# Design review: a minibinder against a Clostridium transcriptional antiterminator

The target is a transcriptional antiterminator from Clostridium, or possibly one domain of it. Its site is mostly helical, with hydrophobic patches bordered by polar and charged side chains.

Target sequence: MDLTLRLKLLKDGAQIDEDTYNNLLKIIESFKKDFQIELSEENGGMFITHLAVALERIKKKELVEPIEELIFEEVRNDKNFKKANDILGSLENDINISVPEVERPFILMHIVTLLSK

Starting binder, 64 residues: MTRAELYQSFINAKDDFSFFENTLEYFEKKGVSEEEIELLREDFEDMKEQYKEAREALDELLAQ

Folding the sequences together gives this model.
Amino acid sequence: MDLTLRLKLLKDGAQIDEDTYNNLLKIIESFKKDFQIELSEENGGMFITHLAVALERIKKKELVEPIEELIFEEVRNDKNFKKANDILGSLENDINISVPEVERPFILMHIVTLLSK
Amino acid sequence: MTRAELYQSFINAKDDFSFFENTLEYFEKKGVSEEEIELLREDFEDMKEQYKEAREALDELLAQ
Repeated sequence: MDLTLRLKLLKDGAQIDEDTYNNLLKIIESFKKDFQIELSEENGGMFITHLAVALERIKKKELVEPIEELIFEEVRNDKNFKKANDILGSLENDINISVPEVERPFILMHIVTLLSK
Repeated sequence: MTRAELYQSFINAKDDFSFFENTLEYFEKKGVSEEEIELLREDFEDMKEQYKEAREALDELLAQ
């Protein structure tokens, strides 16, 4: 499977609507253009699926279980945490969606991994 | 491997398994042919196995 097929399956399988699909495309382009990270199936397929599900939850105002604090403490202590948080803020501006606090740790863990090369 | 890395691996595998499970269920309800669904079934079994493995690894770590 490649990233293009993953996005198509997410939409054709009714997991996301057209707006969320377009927002995911904007996010992929922003990583490439603004942060020089080319997302692929290998480094970003699961990240894109997580974003797809999270964005639909945010749209529906659904709650997610909070991450365990001990797990997130490791993410906060990562050397790339501040940059990951800045990137997420930039993505929120690009798609005009504010990510609730309970959703942010899961997304930040992915971005930290992408930054660690 | 850190606790955060194992937890992320588990969340990722769970999300992928759920995504494919829901998609296949949706396709079945819409009357997509069994032939077309079968083309995706190998990927689905791979995701199911990855989820099982990631869950076991996380459970083992958290039991320490």

The binder's first helix makes most of the contacts. It begins beside target Ile71, Glu74 and Met109, crosses Met46 and His50, and ends over Leu9 and Gly13. All structures and outcomes here come from computational prediction and have no experimental confirmation.

## Trial 1: Gln8Arg/Asn22Ala/Phe27Val

If we introduce Gln8Arg/Asn22Ala/Phe27Val, we see far looser predicted binding. In the starting binder, Gln8 hydrogen-bonds to target Met109 and Thr113, Asn22 bonds to target Gln15, and Phe27 covers target Leu9, Asp12 and Gly13. The variant cannot be placed reliably, so the cause is unclear. The starting design remains the current lead.

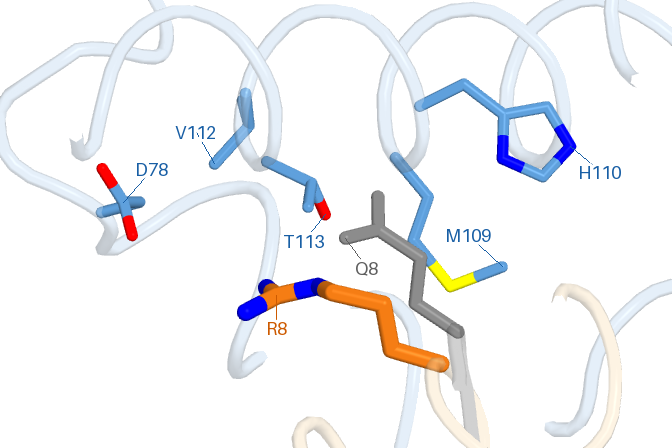
Gln8Arg, with the old side chain gray, the new one orange, and target residues including Met109, His110 and Thr113 blue. The close-ups each come from a single predicted structure, whose polar contacts are dashed; the text follows the consensus of the predictions, so the two can differ.

## Trial 2: Tyr7Phe/Asn12Asp/Tyr26His

Consider Tyr7Phe/Asn12Asp/Tyr26His. It leaves predicted binding about the same and is not kept. Each new side chain retains its predecessor's partners, although binder Gln8 loses its bond to the backbone of target Met109. Phe7 still meets target Ile67, Ile71, Phe106 and Met109, suggesting that this patch does not need the tyrosine hydroxyl.

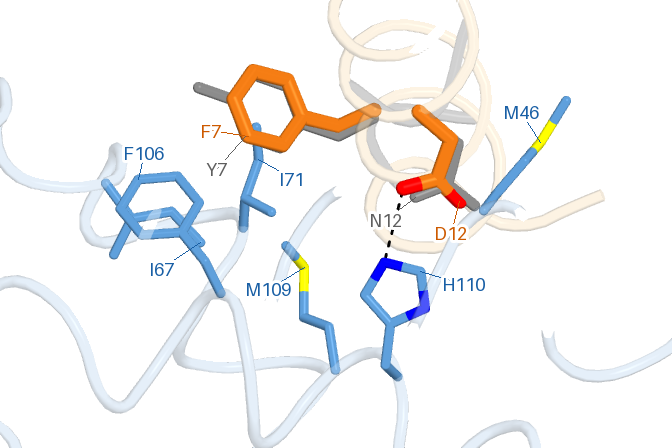
Tyr7Phe and Asn12Asp with target Met46, Ile71, Phe106 and His110.

## Trial 3: Thr23Gln

Swap in Thr23Gln and the design ends up a weaker binder in the prediction, so threonine stays. Thr23 rests against target Gly13, whereas the variant has no dependable binding position. Glycine lets a neighboring helix approach closely, perhaps leaving too little room for glutamine.

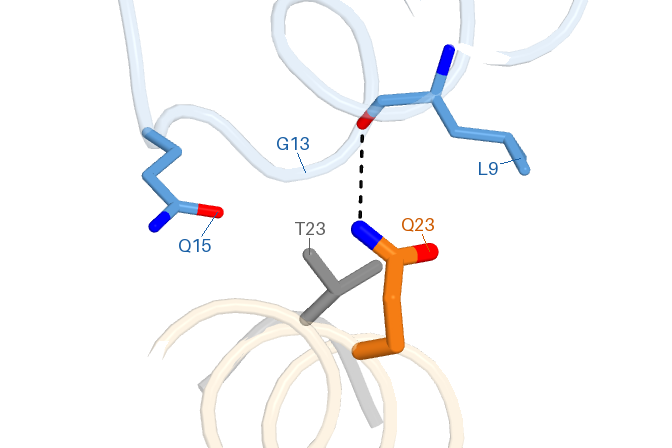
Thr23Gln beside target Leu9, Gly13 and Gln15.

## Trial 4: Asn12Ser

The binder bearing Asn12Ser is predicted to stick better and becomes the current lead. Like asparagine, serine touches target Met46 and hydrogen-bonds to His110. Nearby, binder Gln8 trades its bond to the target's Met109 backbone for one to His110. The smaller residue may let the helix settle more comfortably.

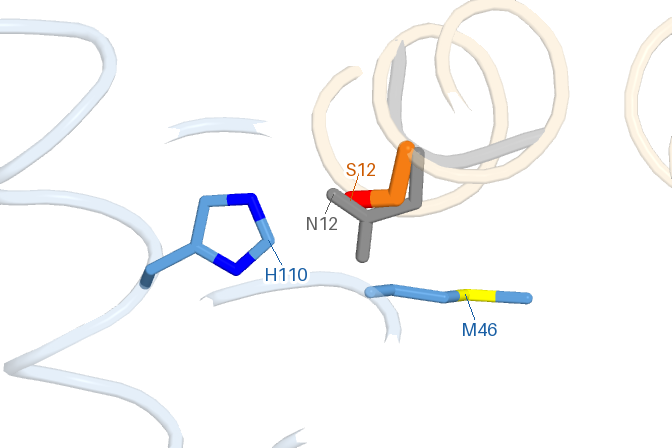
Asn12Ser with target Met46 and His110.

## Trial 5: Tyr7Phe/Tyr26Leu/Phe27Ser

Once Tyr7Phe/Tyr26Leu/Phe27Ser is in place, the binder is expected to bind more loosely, and the edits are dropped. Phe7 keeps its contacts, but Leu26 only grazes the target where tyrosine covered Gly13 and Ala14. Ser27 gives up target Leu9, Asp12 and Gly13. Losing these two rings is the likely cost.

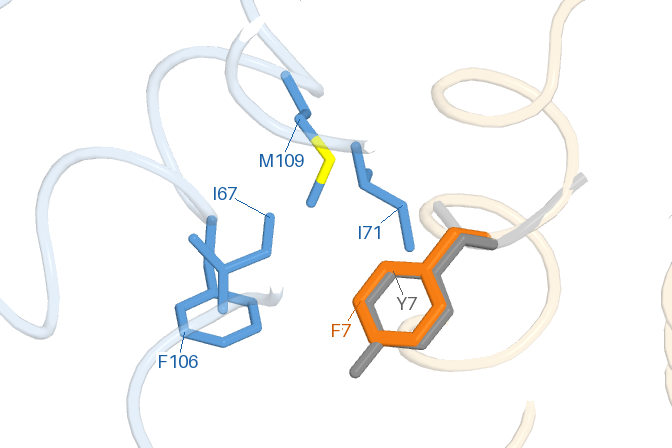
Tyr7Phe among target Ile67, Ile71, Phe106 and Met109.

## Trial 6: Arg3His/Tyr7Met/Gln50Lys

Were the binder to take on Arg3His/Tyr7Met/Gln50Lys, the result would be a large loss of predicted binding, so the current lead stands. His3 engages target Glu74 more than arginine does, but Met7 loses target Ile67 and Phe106, and Lys50 loses a faint touch on target Met46. The missing ring may contribute, though no edit is isolated.

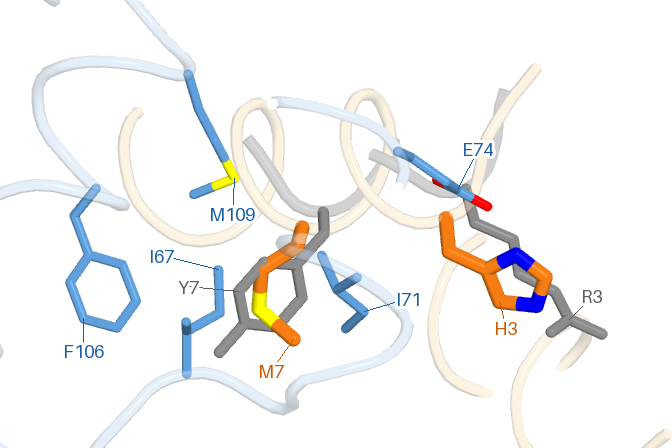
Tyr7Met and Arg3His with target Ile67, Ile71, Glu74, Phe106 and Met109.

## Trial 7: Tyr7Phe/Gln8His/Asp16Asn

If we introduce Tyr7Phe/Gln8His/Asp16Asn, predicted binding holds about steady, and nothing is carried forward. Phe7 keeps the same partners. His8 lies against target Met109, His110 and Thr113 without glutamine's hydrogen bonds, and Asn16 replaces a salt bridge to target Arg6 with a hydrogen bond. These polar changes seem tolerable together.

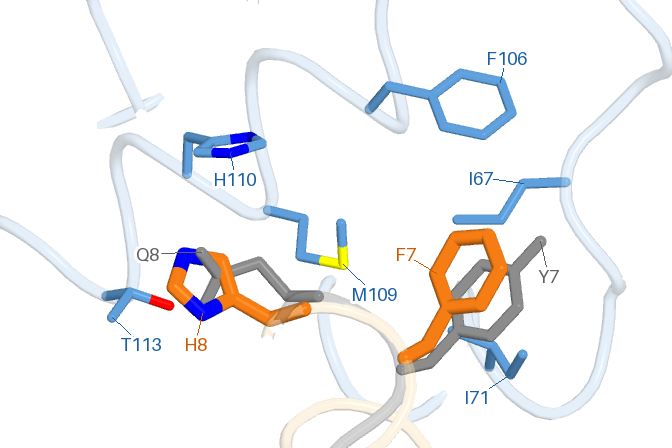
Tyr7Phe and Gln8His near target Phe106, Met109, His110 and Thr113.

## Trial 8: Asp15Pro/Thr23Glu/Met47Leu

Consider Asp15Pro/Thr23Glu/Met47Leu. It badly hurts predicted binding and is discarded. In the current lead, Asp15 bonds to target His50, Thr23 meets target Gly13, and Met47 skims target Met1 and Arg6. The variant yields no trustworthy complex. Proline could distort the helix, and glutamate could crowd target Gly13.

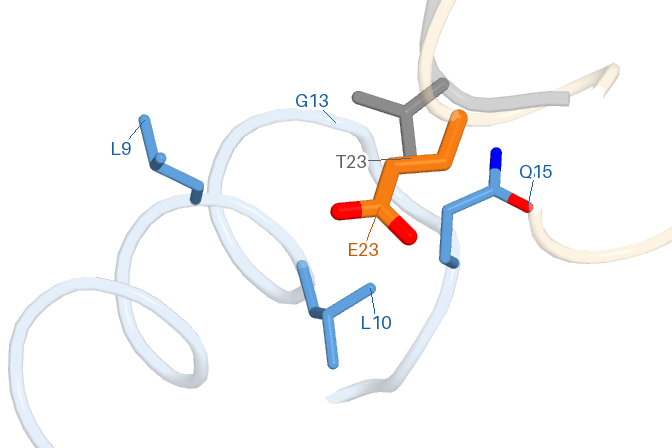
Thr23Glu beside target Leu9, Leu10, Gly13 and Gln15.

## Trial 9: Ala13Leu

Swap in Ala13Leu and modelled binding ends up weaker, so alanine stays. Either residue only brushes target Met46, which does not explain the loss. The effect may be indirect, since hydrogen bonds from binder Gln8 to target Thr113 and from binder Asp16 to target Thr49 disappear.

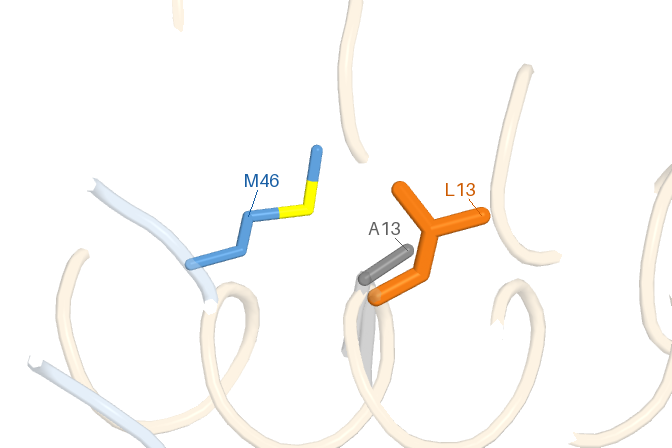
Ala13Leu next to target Met46.

## Trial 10: Ala4Met

The binder bearing Ala4Met is expected to stick about as well as the current lead, which stands. Met4 keeps alanine's contacts with target Glu74 and adds Val75, Met109 and Val112. Binder Gln8 loses its hydrogen bond to target Thr113, possibly offsetting the extra hydrophobic contact.

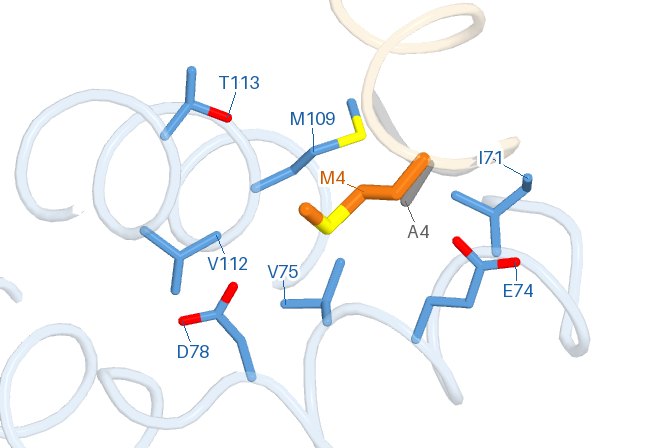
Ala4Met with target Glu74, Val75, Met109 and Val112.

## Trial 11: Ser12Leu/Asp15Tyr/Thr23Asn

Once Ser12Leu/Asp15Tyr/Thr23Asn is in place, computed binding is far looser, and the set is rejected. It replaces the binder's hydrogen-bond partners for target His110 and His50 with bulkier residues and alters the contact with target Gly13. Crowding is plausible, but the variant's placement is too uncertain to tell.

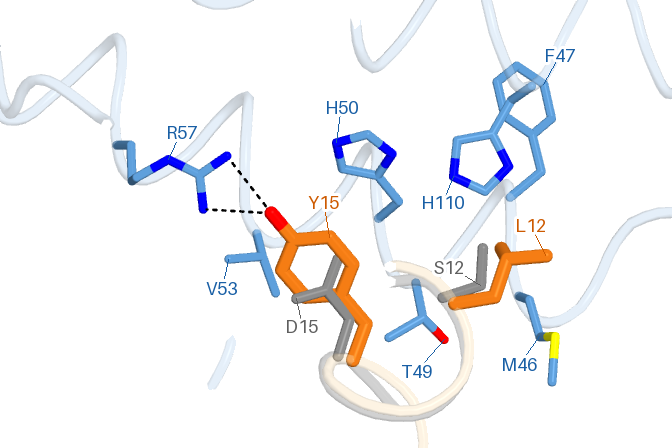
Asp15Tyr and Ser12Leu near target Met46, Thr49, His50 and His110.

## Trial 12: Asn22His

Were the binder to take on Asn22His, predicted binding would fall, so asparagine stays. Histidine presses against target Gln15, which Asn22 hardly reaches in the current lead. Meanwhile, binder Asp16 loses its bond to target Thr49, and binder Thr23 shifts from target Gly13 to Leu9. The ring may nudge the helix out of position.

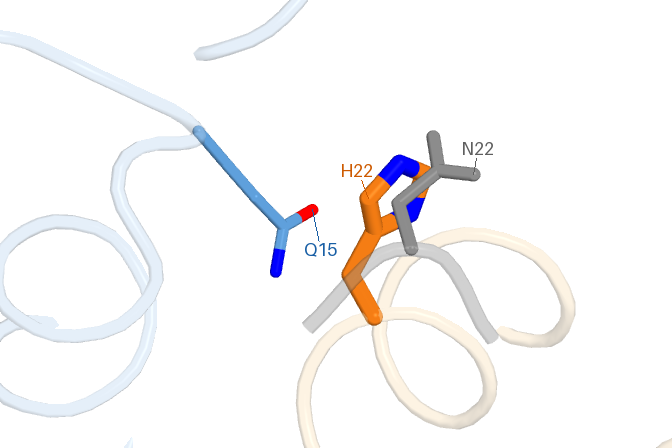
Asn22His beside target Gln15.

## Trial 13: Ala4Met/Gln8His/Ile11Val

If we introduce Ala4Met/Gln8His/Ile11Val, we see tighter predicted binding, and all three edits join the current lead. Met4 adds target Val75, Met109 and Val112. His8 keeps a hydrogen bond to target His110 and rests against Thr113 instead of bonding to it, while binder position 11 remains in slight contact. Ala4Met alone is neutral, so the gain appears to need one or both of its companions.

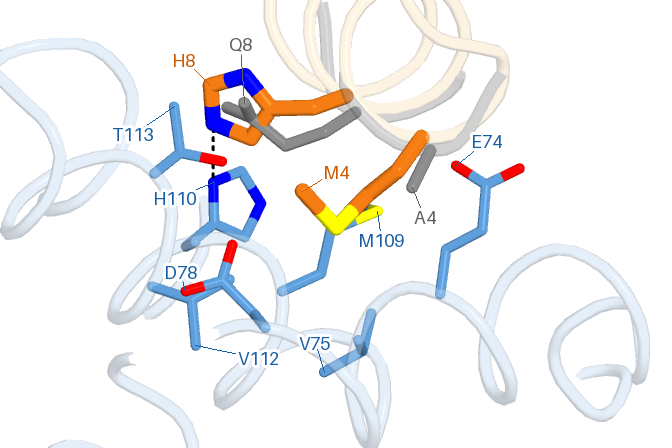
Ala4Met and Gln8His with target Val75, Met109, His110, Val112 and Thr113.

## Trial 14: Ser12Gly/Asp15Leu/Phe19Glu

Consider Ser12Gly/Asp15Leu/Phe19Glu. It greatly harms modelled binding and is set aside. No reliable arrangement emerges, but each edit is suspect. Glu19 puts charge where phenylalanine covered target Arg6, Leu9, Leu10 and Thr49. Leu15 cannot reproduce aspartate's bond to target His50, and Gly12 may loosen the helix beside target Met46.

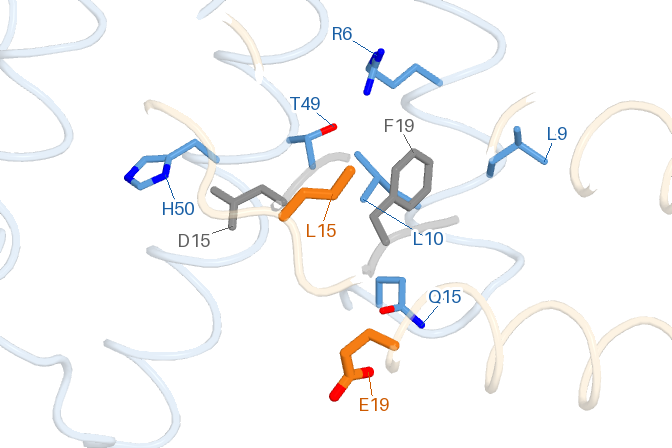
Phe19Glu and Asp15Leu, laid onto the earlier design's pose, near target Leu9, Leu10, Thr49 and His50.

## Trial 15: Tyr26Phe

Swap in Tyr26Phe and the design is predicted to bind much like the current lead, so tyrosine stays. Both rings lie over target Gly13 and Ala14, suggesting that the hydroxyl adds little against these small residues.

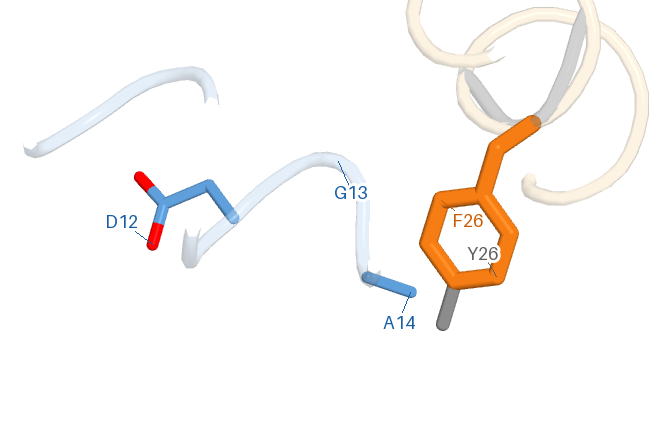
Tyr26Phe with target Asp12, Gly13 and Ala14.

## Trial 16: Tyr7Gln

The binder bearing Tyr7Gln is predicted to stick worse than the current lead and is not kept. Glutamine retains target Ile71 and Met109 but loses Ile67 and Phe106, as methionine does in trial 6. Although binder Val11 picks up target Phe106, a ring seems better suited to spanning this hydrophobic patch.

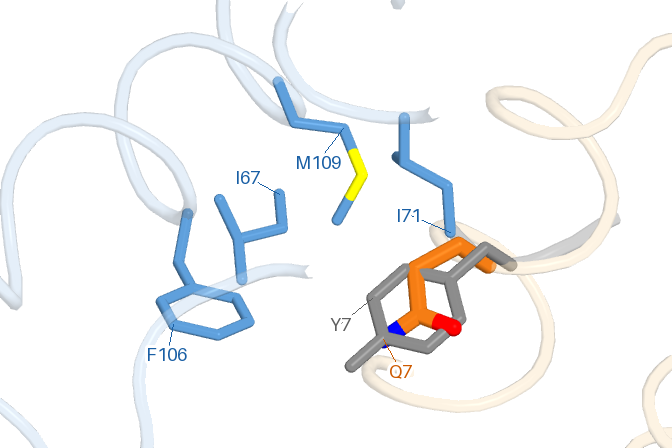
Tyr7Gln among target Ile67, Ile71, Phe106 and Met109.

## Trial 17: Arg3Pro/Leu6Ile/Leu39Phe

Once Arg3Pro/Leu6Ile/Leu39Phe is in place, the binder is expected to bind more tightly and becomes the current lead. Pro3 trades a salt bridge with target Glu74 for simple packing, near the helix start where proline is usually tolerated. Binder position 6 has no lasting target contact before or after. On the second helix, Phe39 reaches target Leu5 and Leu9, where leucine had no stable contact. This added packing is a plausible but unisolated cause.

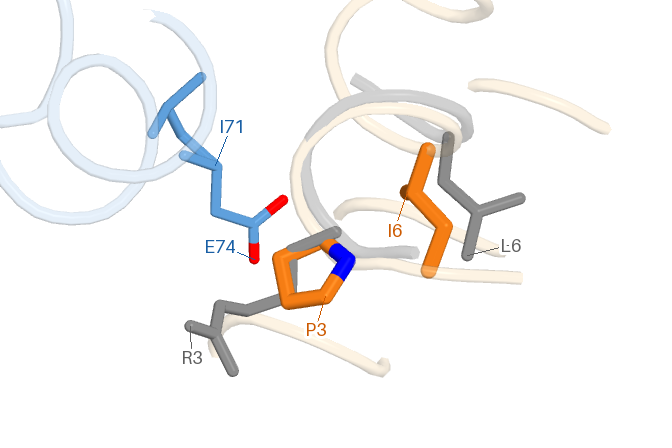
Arg3Pro and Leu6Ile with target Ile71 and Glu74.

## Trial 18: Thr2Ser/Met4Phe/Asn22Ser

Were the binder to take on Thr2Ser/Met4Phe/Asn22Ser, the result would be a loss of predicted binding, so the edits are dropped. Phe4 gains target Ile71 but loses Val112 and the backbone hydrogen bond with Glu74. Ser22 forfeits a bond to target Gln15, and Ser2 loses a glancing contact with target Glu74. Any of these could contribute.

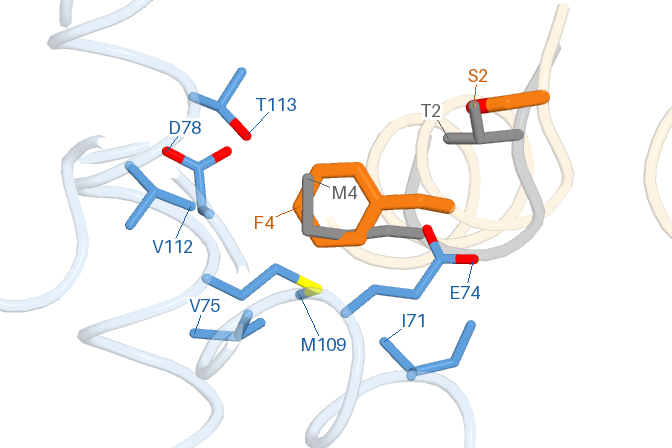
Met4Phe and Thr2Ser near target Ile71, Glu74, Val75, Met109 and Val112.

## The resulting design

The best design comes from trial 17 and carries Arg3Pro/Ala4Met/Leu6Ile/Gln8His/Ile11Val/Asn12Ser/Leu39Phe. Its predicted binding is far better than the starting design's, and its interface is modelled with confidence.

Final sequence: MTPMEIYHSFVSAKDDFSFFENTLEYFEKKGVSEEEIEFLREDFEDMKEQYKEAREALDELLAQ

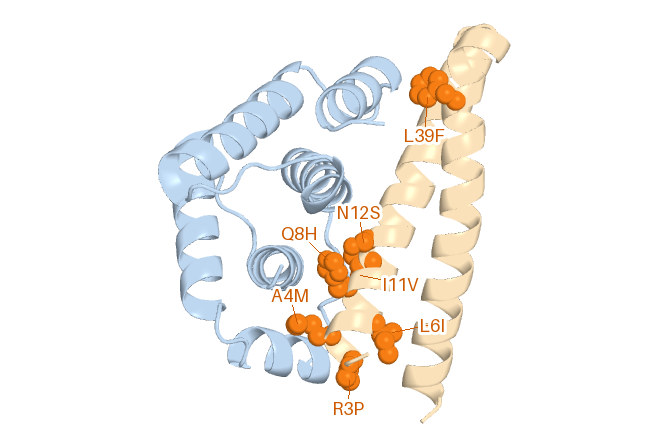
The final complex, with the target pale blue, the binder pale orange, and side chains that differ from the start as orange spheres.

## What this target wants from a binder

The predictions favor hydrophobic coverage at both ends of the site. At one end, an aromatic ring at binder position 7 spans target Ile67, Ile71, Phe106 and Met109. Binder Met4 and His8 extend that coverage and help as a set with Val11. At the other end, binder Phe19, Phe27 and Phe39 gather around target Leu9, while tyrosine or phenylalanine at binder position 26 covers target Gly13 and Ala14.

Among these anchors, the predictions favor compact polar side chains on the binder: Ser12 beside target Met46, Asp15 facing target His50, Asp16 paired with target Arg6, and Asn22 at target Gln15. Asparagine at binder position 16 appears tolerable.

Single edits argue against leucine at binder position 13, histidine at 22, and glutamine at 7 or 23. Combined edits suggest, less directly, keeping binder Asp15, Phe19 and Phe27 and avoiding proline or glycine in the middle of the contact helix.